# What makes a binder fit a DUF4202 protein?

The target is a bacterial protein containing a DUF4202 domain; the sequence shown may be one domain of a longer protein. The binder is a 77-residue minibinder.

Target sequence: MINAQRLDATLAAFDTANLQDPNTEIVDGKVVAKEWIYGQRMSARLAQFCPHASDPLQLAARSQHICRWKIPRSDYPMDRTGYKKWRLDLAQMHGDIAGEIMASQGYEDAVIARVKDLLLKRSLKRDEEVQTLEDVICLVFIEFYLEDFAGKHEEAKLIDIIRKTWNKMSPTGHTAALTLPLNDKMLTLVSKALSPDN

Starting binder sequence: SALEEFRELREKIKNVLAEIEERMSSFRSESEVEEALRKLSRKYGLEDSGYSEQVESLFEAIMKTYRQIREALEKNQ

Computed backbone of the complex, before any changes:
Amino acid sequence: MINAQRLDATLAAFDTANLQDPNTEIVDGKVVAKEWIYGQRMSARLAQFCPHASDPLQLAARSQHICRWKIPRSDYPMDRTGYKKWRLDLAQMHGDIAGEIMASQGYEDAVIARVKDLLLKRSLKRDEEVQTLEDVICLVFIEFYLEDFAGKHEEAKLIDIIRKTWNKMSPTGHTAALTLPLNDKMLTLVSKALSPDN
Amino acid sequence: SALEEFRELREKIKNVLAEIEERMSSFRSESEVEEALRKLSRKYGLEDSGYSEQVESLFEAIMKTYRQIREALEKNQ
Repeated sequence: MINAQRLDATLAAFDTANLQDPNTEIVDGKVVAKEWIYGQRMSARLAQFCPHASDPLQLAARSQHICRWKIPRSDYPMDRTGYKKWRLDLAQMHGDIAGEIMASQGYEDAVIARVKDLLLKRSLKRDEEVQTLEDVICLVFIEFYLEDFAGKHEEAKLIDIIRKTWNKMSPTGHTAALTLPLNDKMLTLVSKALSPDN
Repeated sequence: SALEEFRELREKIKNVLAEIEERMSSFRSESEVEEALRKLSRKYGLEDSGYSEQVESLFEAIMKTYRQIREALEKNQ
């Protein structure tokens, strides 16, 4: 009882932080905070993909992009080194914020460390939960974010990105991706990226 | 067209998944799962789809699910 209440309270506290996102999306005619809806989409996909996901995995999924707007890409040099530094700083911030909120809810240091390991993708090839989180990240990208991304890039780049996204996923992730509800425009791009001739 | 072929692949995969899910608890060995997969692949035409990587991923995902269920049953016994 107390553990279920603590999980729900902690997820709600992540949501409270993400509701402060000044960037918005329109979802079903409603204006919502971007990083809030991202967290909801991650949790929903994880529940479908891994119905018995551990509490640490559920916490990592909801906090994957926690407060992401606070470290803008533009604060970093627009080169490969700057990009890598930005991504590392984001991952560290996500872990720090998630950990602080978890501590305020009474989670032990060992459980907090586990969530940080998941967010930082430590031991990817040896840790099935890190791979599960990676699968969910890729699935959410394909389902909800590929279309906006596609409007900003040439088709050859989009095909390359889709292939790279595909290659990050496990076979279970691939199977789930093949059943995602995609519109015809996105199905066309994915079909080209997965074409046997390439 | 590539889109039409991809839509067909998706439907075939959904059909295989639906039939496997109905039978999953009755399989007694990995060999029985593999045999069912071969028969379903022929039934729905997956062998000739040209999407061999995606079909291999499907089979690996199903085999992993079976192994996980078997392991869970053994631990609860």

The site lies mostly on target helices, from Glu128 and Trp166 through Pro171, His174 and Thr175 to a greasy stretch with Leu178, Leu187, Val190, Ser191 and Leu194. Loop residues Leu180, Leu182 and Pro196 complete it.

The starting binder meets this site with two helices and a loop. On its helix 1, Phe6 sits among the target's Leu178, Leu187, Val190, Ser191 and Leu194, Arg7 forms a salt bridge with Asp184, and Arg10 hydrogen-bonds to the backbone of Leu178 and Leu180. On helix 3, Gln54, Ser57, Glu60 and Ala61 face Trp166, Leu178, Pro171, Thr172 and His174. Tyr51, in the loop before helix 3, rests on Pro196.

Every structure and every verdict on binding here is computed by a model; nothing has been measured in a laboratory. Each variant is compared with the parent sequence, the best design so far, which changes only when a variant is predicted to bind better.

## A2Y, Y51H and L58S

The binder's Ala2 grazes target Ser191, Tyr51 lies against Pro196, and Leu58 makes slight contact with Thr175. Would you expect A2Y, Y51H and L58S together to loosen this binder's hold on the target?

Yes, the predicted hold loosens greatly, and the parent sequence stays. The model finds no placement it trusts for this variant, so the new contacts are unknown. One possible factor is that serine offers far less greasy surface than leucine at position 58, but the three substitutions cannot be separated.

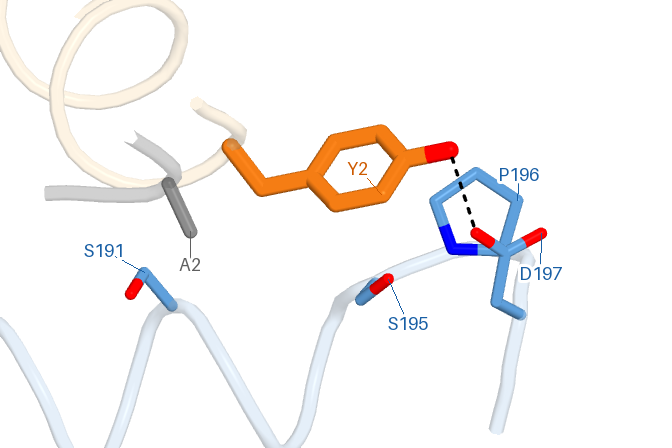
Close-up of A2Y, with the old side chain in gray, the new one in orange and target residues Ser191, Ser195, Pro196 and Asp197 in blue. The close-ups each come from a single predicted structure, whose polar contacts are dashed; the description keeps to bonds found in a majority of the models.

## R7E, L58R and Q68N

Arg7 pairs with target Asp184, Leu58 touches Thr175 lightly, and Gln68 has no steady partner. Suppose R7E, L58R and Q68N were introduced into the binder. What would happen to its binding?

It would probably weaken, by a large margin in the prediction, so the parent sequence is kept. Again no reliable placement emerges. A likely contributor is R7E, which sets a negative charge where a positive one had faced the acidic Asp184.

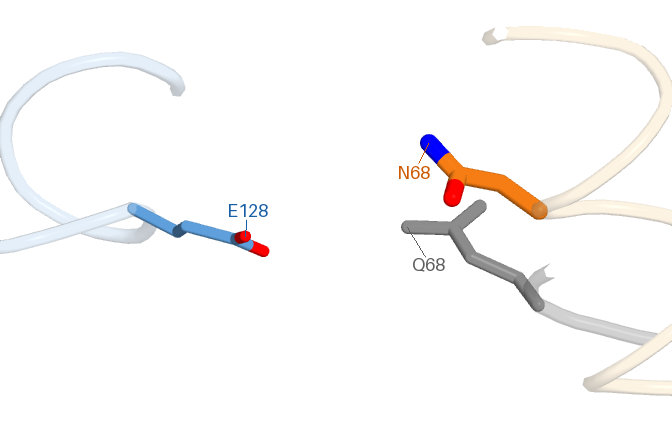
Close-up of Q68N, with the variant laid onto the earlier design's pose and target residue Glu128 drawn.

## G50P and S57D

Gly50, in the loop, only brushes target Pro196. Ser57, on helix 3, rests on Pro171 and His174 and hydrogen-bonds to His174. G50P with S57D: keep or toss, binding-wise?

Keep; predicted binding improves, and both substitutions enter the parent sequence. Pro50 now sits firmly against Pro196, while Asp57 retains the contacts of Ser57, including the hydrogen bond. An acidic side chain may suit His174, since histidine can carry positive charge. How much each substitution contributes is unknown.

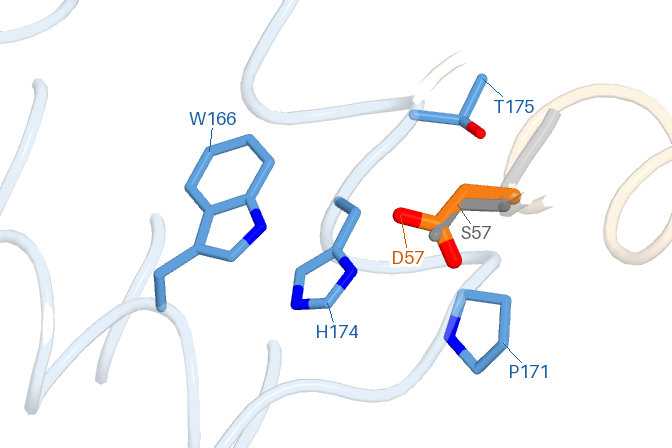
Close-up of S57D, with target residues Trp166, Pro171, His174 and Thr175.

## R7I and D57Y

Arg7 holds its salt bridge with target Asp184, and the newly adopted Asp57 bonds to His174 while resting on Pro171. Would you expect R7I and D57Y to loosen this binder's hold on the target?

Yes, the hold is predicted to loosen, and the parent sequence remains. Ile7 finds no steady partner. Tyr57 still covers Pro171 and His174 but loses the hydrogen bond. The simplest inference is that isoleucine, being uncharged, leaves Asp184 without its partner, though D57Y may share the blame.

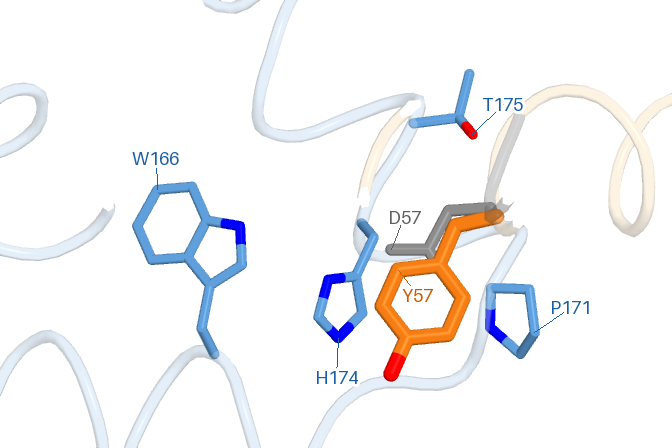
Close-up of D57Y, with target residues Trp166, Pro171, His174 and Thr175.

## E11R, E56K and I62V

Glu11 on helix 1, and Glu56 and Ile62 on helix 3, have no steady contact with the target. Suppose E11R, E56K and I62V were introduced into the binder. What would happen to its binding?

It would likely improve, and all three substitutions are carried forward. None of the new residues touches the target steadily either. The changes appear elsewhere: the backbone of Leu58 now hydrogen-bonds to Thr175, and Ala61 settles against Thr175. The substitutions may act indirectly, by shifting how helix 3 sits, but the contacts do not show how.

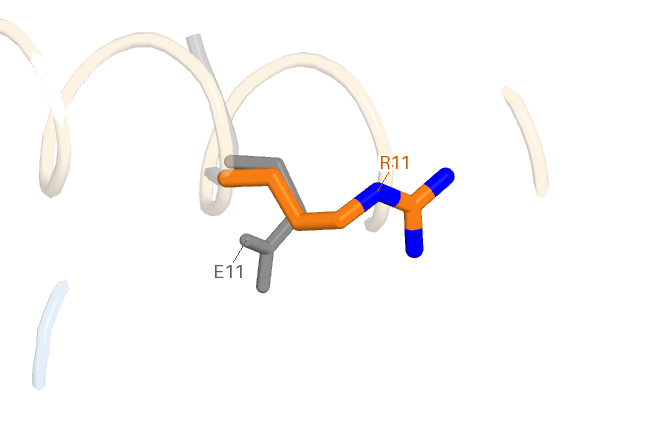
Close-up of E11R, where no target residue is close enough to be drawn.

## Y51S, D57N and K64V

Tyr51 lies on target Pro196. Asp57 rests on Pro171 and His174, bonds to His174, and also hydrogen-bonds to Thr175 through its backbone. Lys64 grazes Glu128 and Thr172. Y51S, D57N and K64V: keep or toss, binding-wise?

Toss; binding is predicted to worsen greatly, and the parent sequence stands. Asn57 reproduces every listed contact of Asp57, whereas Ser51 reaches nothing steadily and Val64 only brushes Thr172. Serine's small side chain probably cannot replace tyrosine's broad ring against Pro196, but the size of the drop has no single proven source.

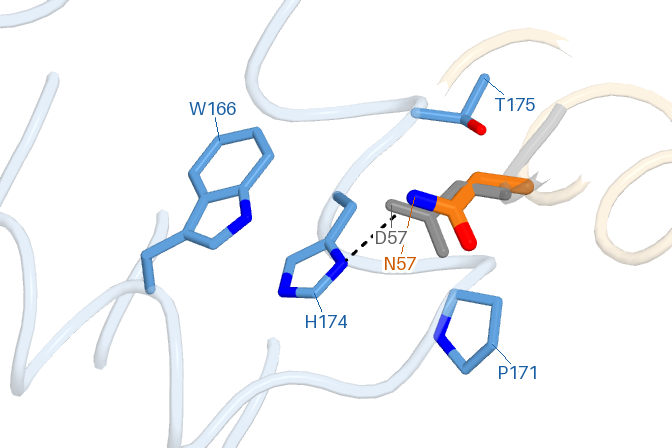
Close-up of D57N, with target residues Trp166, Pro171, His174 and Thr175.

## K14V, L17I and Q54I

On helix 1, Lys14 rests on target Thr179 and Leu17 on Thr175. On helix 3, Gln54 covers Leu178. Would you expect K14V, L17I and Q54I to loosen this binder's hold on the target?

No, the predicted hold is essentially unchanged, so the parent sequence is not replaced. Val14 and Ile17 make only light contact, and the backbone bond from Leu58 to Thr175 disappears. Ile54, however, reaches Trp166 as well as Leu178. That added greasy contact may offset the losses, leaving little net effect.

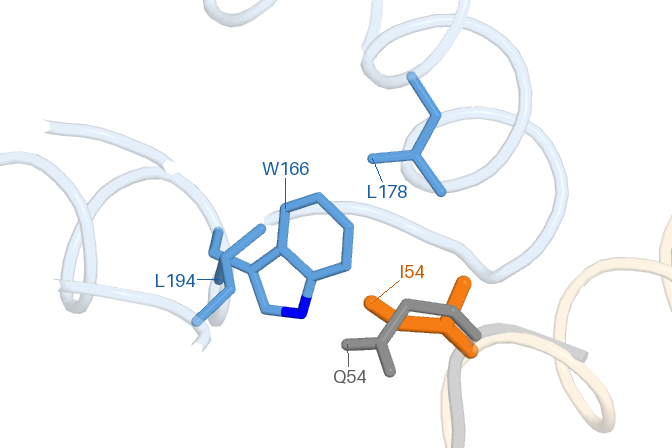
Close-up of Q54I, with target residues Trp166, Leu178 and Leu194.

## Y51D, Q54A and K64R

Tyr51 covers target Pro196, Gln54 covers Leu178, and Lys64 lightly touches Glu128 and Thr172. Suppose Y51D, Q54A and K64R were introduced into the binder. What would happen to its binding?

It would probably weaken, and the parent sequence stays. Arg64 gains a salt bridge with Glu128, yet Asp51 loses Pro196 and Ala54 merely skims Leu178. A new charge pair at the edge apparently does not make up for the lost coverage, an inference about the set rather than any one substitution.

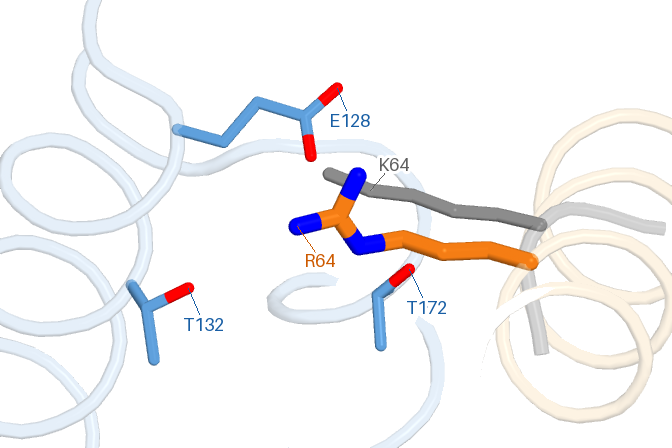
Close-up of K64R, with target residues Glu128, Thr132 and Thr172.

## Y51M and Q54F

Tyr51 again rests on target Pro196, and Gln54 on Leu178. Y51M with Q54F: keep or toss, binding-wise?

Toss; predicted binding worsens, and the parent sequence is retained. Phe54 spreads over Trp166, Leu178 and Leu194, but Met51 has no steady contact and Ile13 on helix 1 no longer rests on Leu178. Methionine is greasy but lacks an aromatic ring, which may be what Pro196 favors. The pair leaves the cause open.

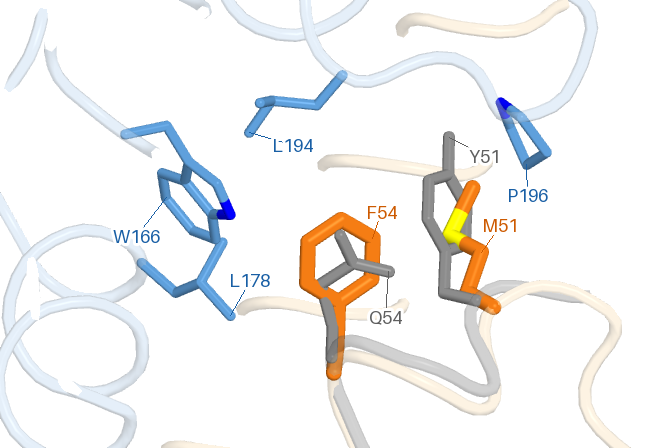
Close-up of Q54F and Y51M, with target residues Trp166, Leu178, Leu194 and Pro196.

## F6L, L17E and E60Q

Phe6 fills the greasy patch formed by target Leu178, Leu187, Val190, Ser191 and Leu194. Leu17 sits on Thr175, and Glu60 on Pro171. Would you expect F6L, L17E and E60Q to loosen this binder's hold on the target?

Yes, it is expected to loosen greatly, and the parent sequence is unchanged. Leu6 keeps only Val190 and Ser191, Glu17 just grazes Thr175, and Gln60 still covers Pro171. Tyr51 and Ala61 also lose contacts, with Pro196 and Thr175 respectively. Leucine is smaller than phenylalanine, so it plausibly fills less of the patch; L17E may add to the harm.

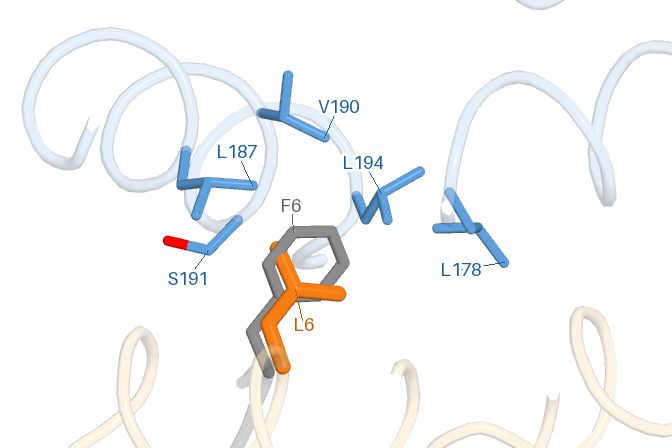
Close-up of F6L, with target residues Leu178, Leu187, Val190, Ser191 and Leu194.

## R10A and L58F

Arg10 hydrogen-bonds to the backbone of target Leu178 and Leu180 and rests on Leu178 and Leu187. Leu58 bonds to Thr175 through its backbone. Suppose R10A and L58F were introduced into the binder. What would happen to its binding?

It would probably weaken a great deal, so the parent sequence holds. Ala10 barely meets Leu178, and Phe58 rests on Thr175 without the backbone bond. Leu9 and Tyr51 gain contacts with Leu178 and Leu194, but Ile13, Leu17 and Asp57 each lose one. Alanine's short, nonpolar side chain cannot make arginine's hydrogen bonds, a likely part of the loss.

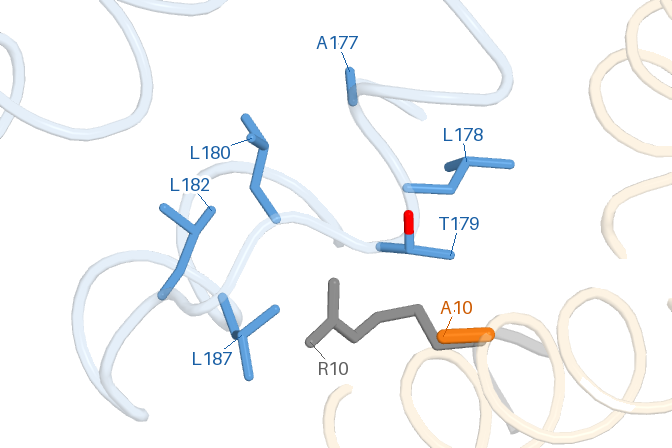
Close-up of R10A, with target residues Ala177, Leu178, Thr179, Leu180, Leu182 and Leu187.

## F6K and R10V

Phe6 occupies the greasy patch around target Leu187 and Leu194, and Arg10 holds the backbone of Leu178 and Leu180. F6K with R10V: keep or toss, binding-wise?

Toss; binding is predicted to worsen greatly, and the parent sequence stays in place. The model settles on no dependable placement. Lysine puts a charge where a greasy ring had been, probably a poor match for those leucines, but R10V changes a second key contact at the same time.

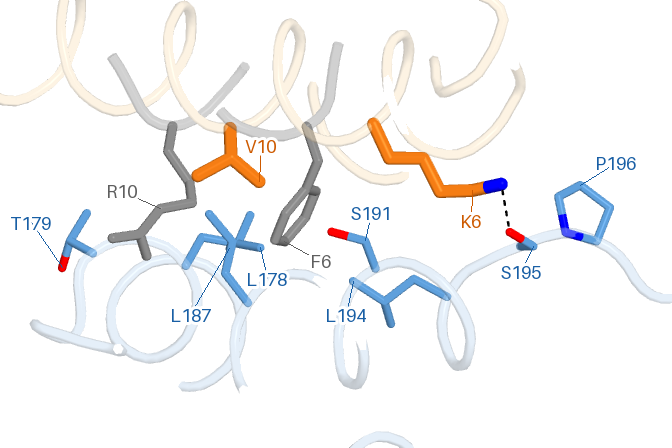
Close-up of F6K and R10V, with target residues Leu178, Thr179, Leu187, Ser191, Leu194, Ser195 and Pro196.

## S25G and Q54E

Ser25, on helix 1, has no steady target contact, while Gln54 rests on target Leu178. Would you expect S25G and Q54E to loosen this binder's hold on the target?

No, the predicted hold is about the same, and the parent sequence is kept. Gly25 remains without a partner and Glu54 still rests on Leu178. Glutamate is close to glutamine in size, which may explain why this contact survives the added charge.

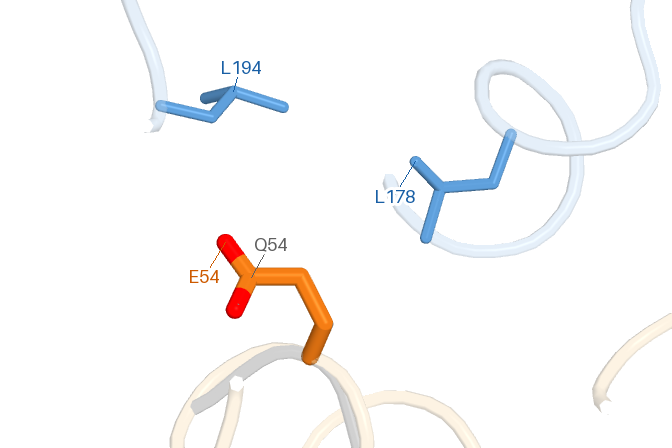
Close-up of Q54E, with target residues Leu178 and Leu194.

## R7L, L17V and E60H

Arg7 pairs with target Asp184, Leu17 rests on Thr175, and Glu60 on Pro171. Suppose R7L, L17V and E60H were introduced into the binder. What would happen to its binding?

It would probably weaken, and the parent sequence remains. Leu7 only skims Leu187, Val17 has no steady partner, and His60 keeps Pro171. Ala61 also loses Thr175. An uncharged leucine cannot restore the salt bridge, a likely but not isolated reason.

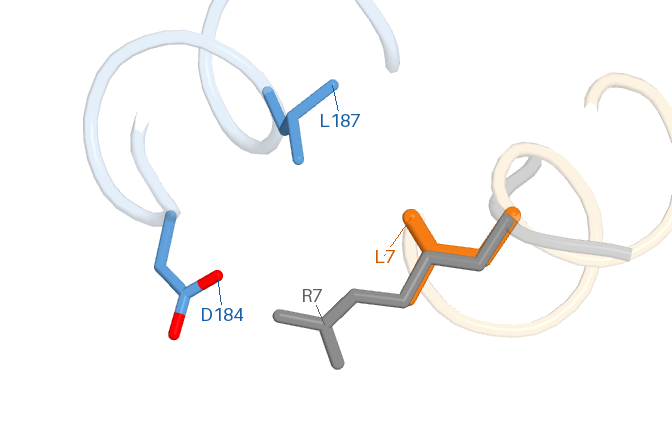
Close-up of R7L, with target residues Asp184 and Leu187.

## L17R and Q54F

Leu17 lies against target Thr175, and Gln54 against Leu178. L17R with Q54F: keep or toss, binding-wise?

Toss; binding is predicted to worsen, and the parent sequence is not replaced. The new residues actually reach further: Arg17 covers Thr175 and Thr179 and hydrogen-bonds to Thr179, while Phe54 meets Trp166, Leu178 and Leu194. But Ile13 loses Leu178, Ala61 loses Thr175, and the Leu58 backbone bond goes. Perhaps the larger side chains disturb their neighbors.

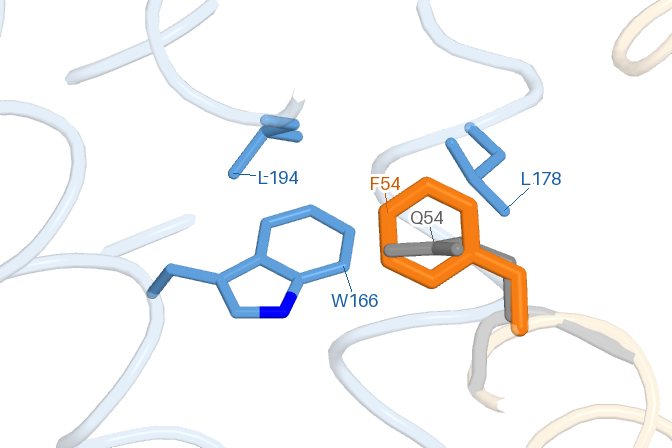
Close-up of Q54F, with target residues Trp166, Leu178 and Leu194.

## R7Y, D57V and L58Y

Arg7 pairs with target Asp184. Asp57 bonds to His174 and, through its backbone, to Thr175; Leu58 also makes a backbone bond to Thr175. Would you expect R7Y, D57V and L58Y to loosen this binder's hold on the target?

Yes, the hold is predicted to loosen greatly, leaving the parent sequence as it was. No trustworthy placement results. Tyrosine and valine are uncharged, so the charges at positions 7 and 57 are both gone, which probably hurts; L58Y may matter too.

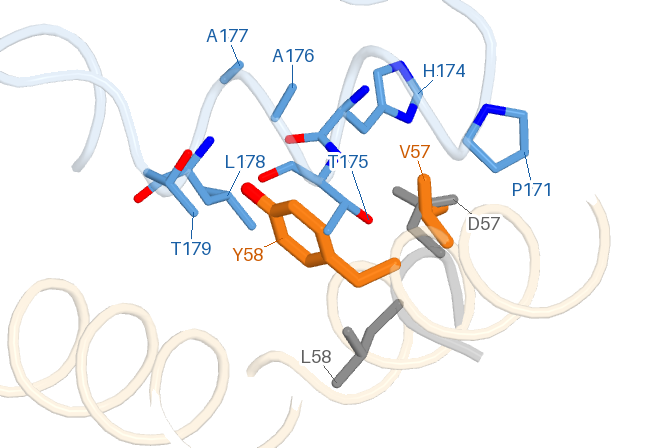
Close-up of D57V and L58Y, with the variant laid onto the earlier design's pose and target residues Pro171, His174, Thr175, Ala176, Ala177, Leu178 and Thr179 drawn.

## D57F and A61F

Asp57 rests on target Pro171 and His174, with hydrogen bonds to His174 and, from its backbone, to Thr175. Ala61 sits on Thr172 and Thr175. Suppose D57F and A61F were introduced into the binder. What would happen to its binding?

It would probably weaken greatly, and the parent sequence stays. Phe57 keeps its packing and backbone bond but loses the hydrogen bond to His174, which a phenylalanine side chain is not suited to make. Phe61 touches the same threonines as Ala61. The contacts alone do not account for so large a drop.

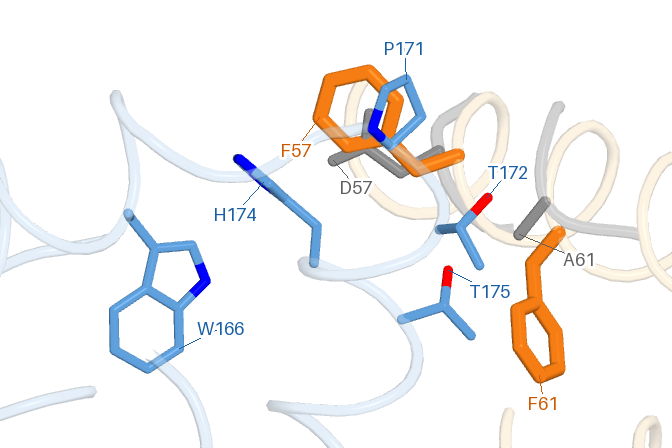
Close-up of D57F and A61F, with target residues Trp166, Pro171, Thr172, His174 and Thr175.

## F6S, R10H and Q54M

Phe6 fills the greasy patch, Arg10 holds the target backbone at Leu178 and Leu180, and Gln54 rests on target Leu178. F6S, R10H and Q54M: keep or toss, binding-wise?

Toss; predicted binding worsens greatly, and the parent sequence is kept. The model offers no placement to rely on. Serine is small and polar, so it probably leaves the patch poorly filled, though R10H and Q54M cannot be cleared.

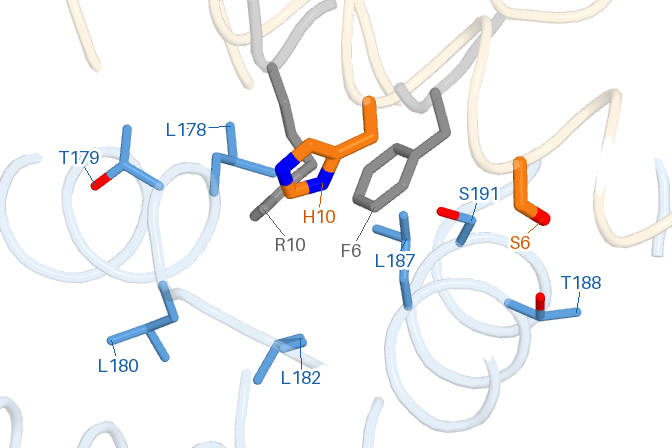
Close-up of R10H and F6S, with target residues Leu178, Thr179, Leu180, Leu182, Leu187, Thr188 and Ser191.

## The best design

The overall best is the parent sequence carrying G50P, S57D, E11R, E56K and I62V. It is predicted to bind far better than the starting binder, with a confidently modelled interface, although real binding remains untested.

Final binder sequence: SALEEFRELRRKIKNVLAEIEERMSSFRSESEVEEALRKLSRKYGLEDSPYSEQVKDLFEAVMKTYRQIREALEKNQ

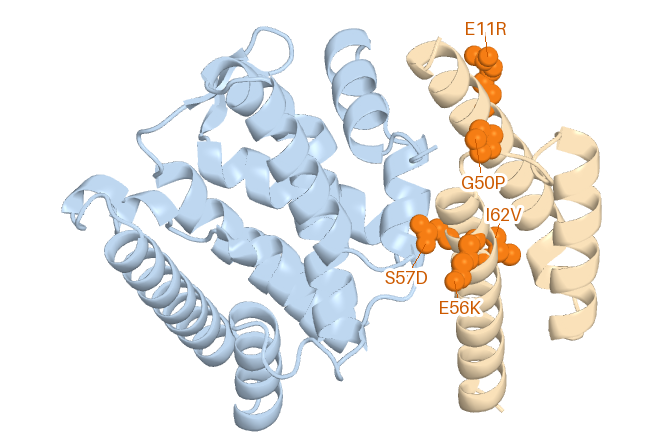
The whole final complex, with the target in pale blue, the binder in pale orange and the side chains that differ from the start as orange spheres.

## What this target wants from a binder

The predictions favor a large aromatic side chain at binder position 6, set into the patch of Leu178, Leu187, Val190, Ser191 and Leu194. Leucine, lysine and serine there all belong to variants with large predicted losses, though always alongside other substitutions.

They also favor arginine at positions 7 and 10. The first answers Asp184 with opposite charge; the second bonds to the backbone of Leu178 and Leu180. Every replacement tried at either position falls in a weaker variant, again never alone.

At the loop, Tyr51 on Pro196 looks worth keeping, and Pro50 adds contact beside it. At position 57, aspartate facing His174 belongs to an improved design. Asparagine keeps the same contacts, so its losing variant does not prove it unsuitable; tyrosine, valine and phenylalanine have no better support.

Position 54 is more forgiving: isoleucine and glutamate appear in variants with unchanged predictions. Phenylalanine gains contacts there, yet both its variants weaken. Position 17 tolerates isoleucine in one neutral set, while glutamate, valine and arginine appear only in weaker ones. Leu58 and Ala61 are best left alone on present evidence, because bulkier replacements accompany large losses.

Finally, E11R, E56K and I62V show that residues without steady target contacts can accompany a predicted gain. What to avoid is trading the central greasy, charged and hydrogen-bonding contacts for extra reach at the edge: more contacts do not necessarily mean stronger predicted binding.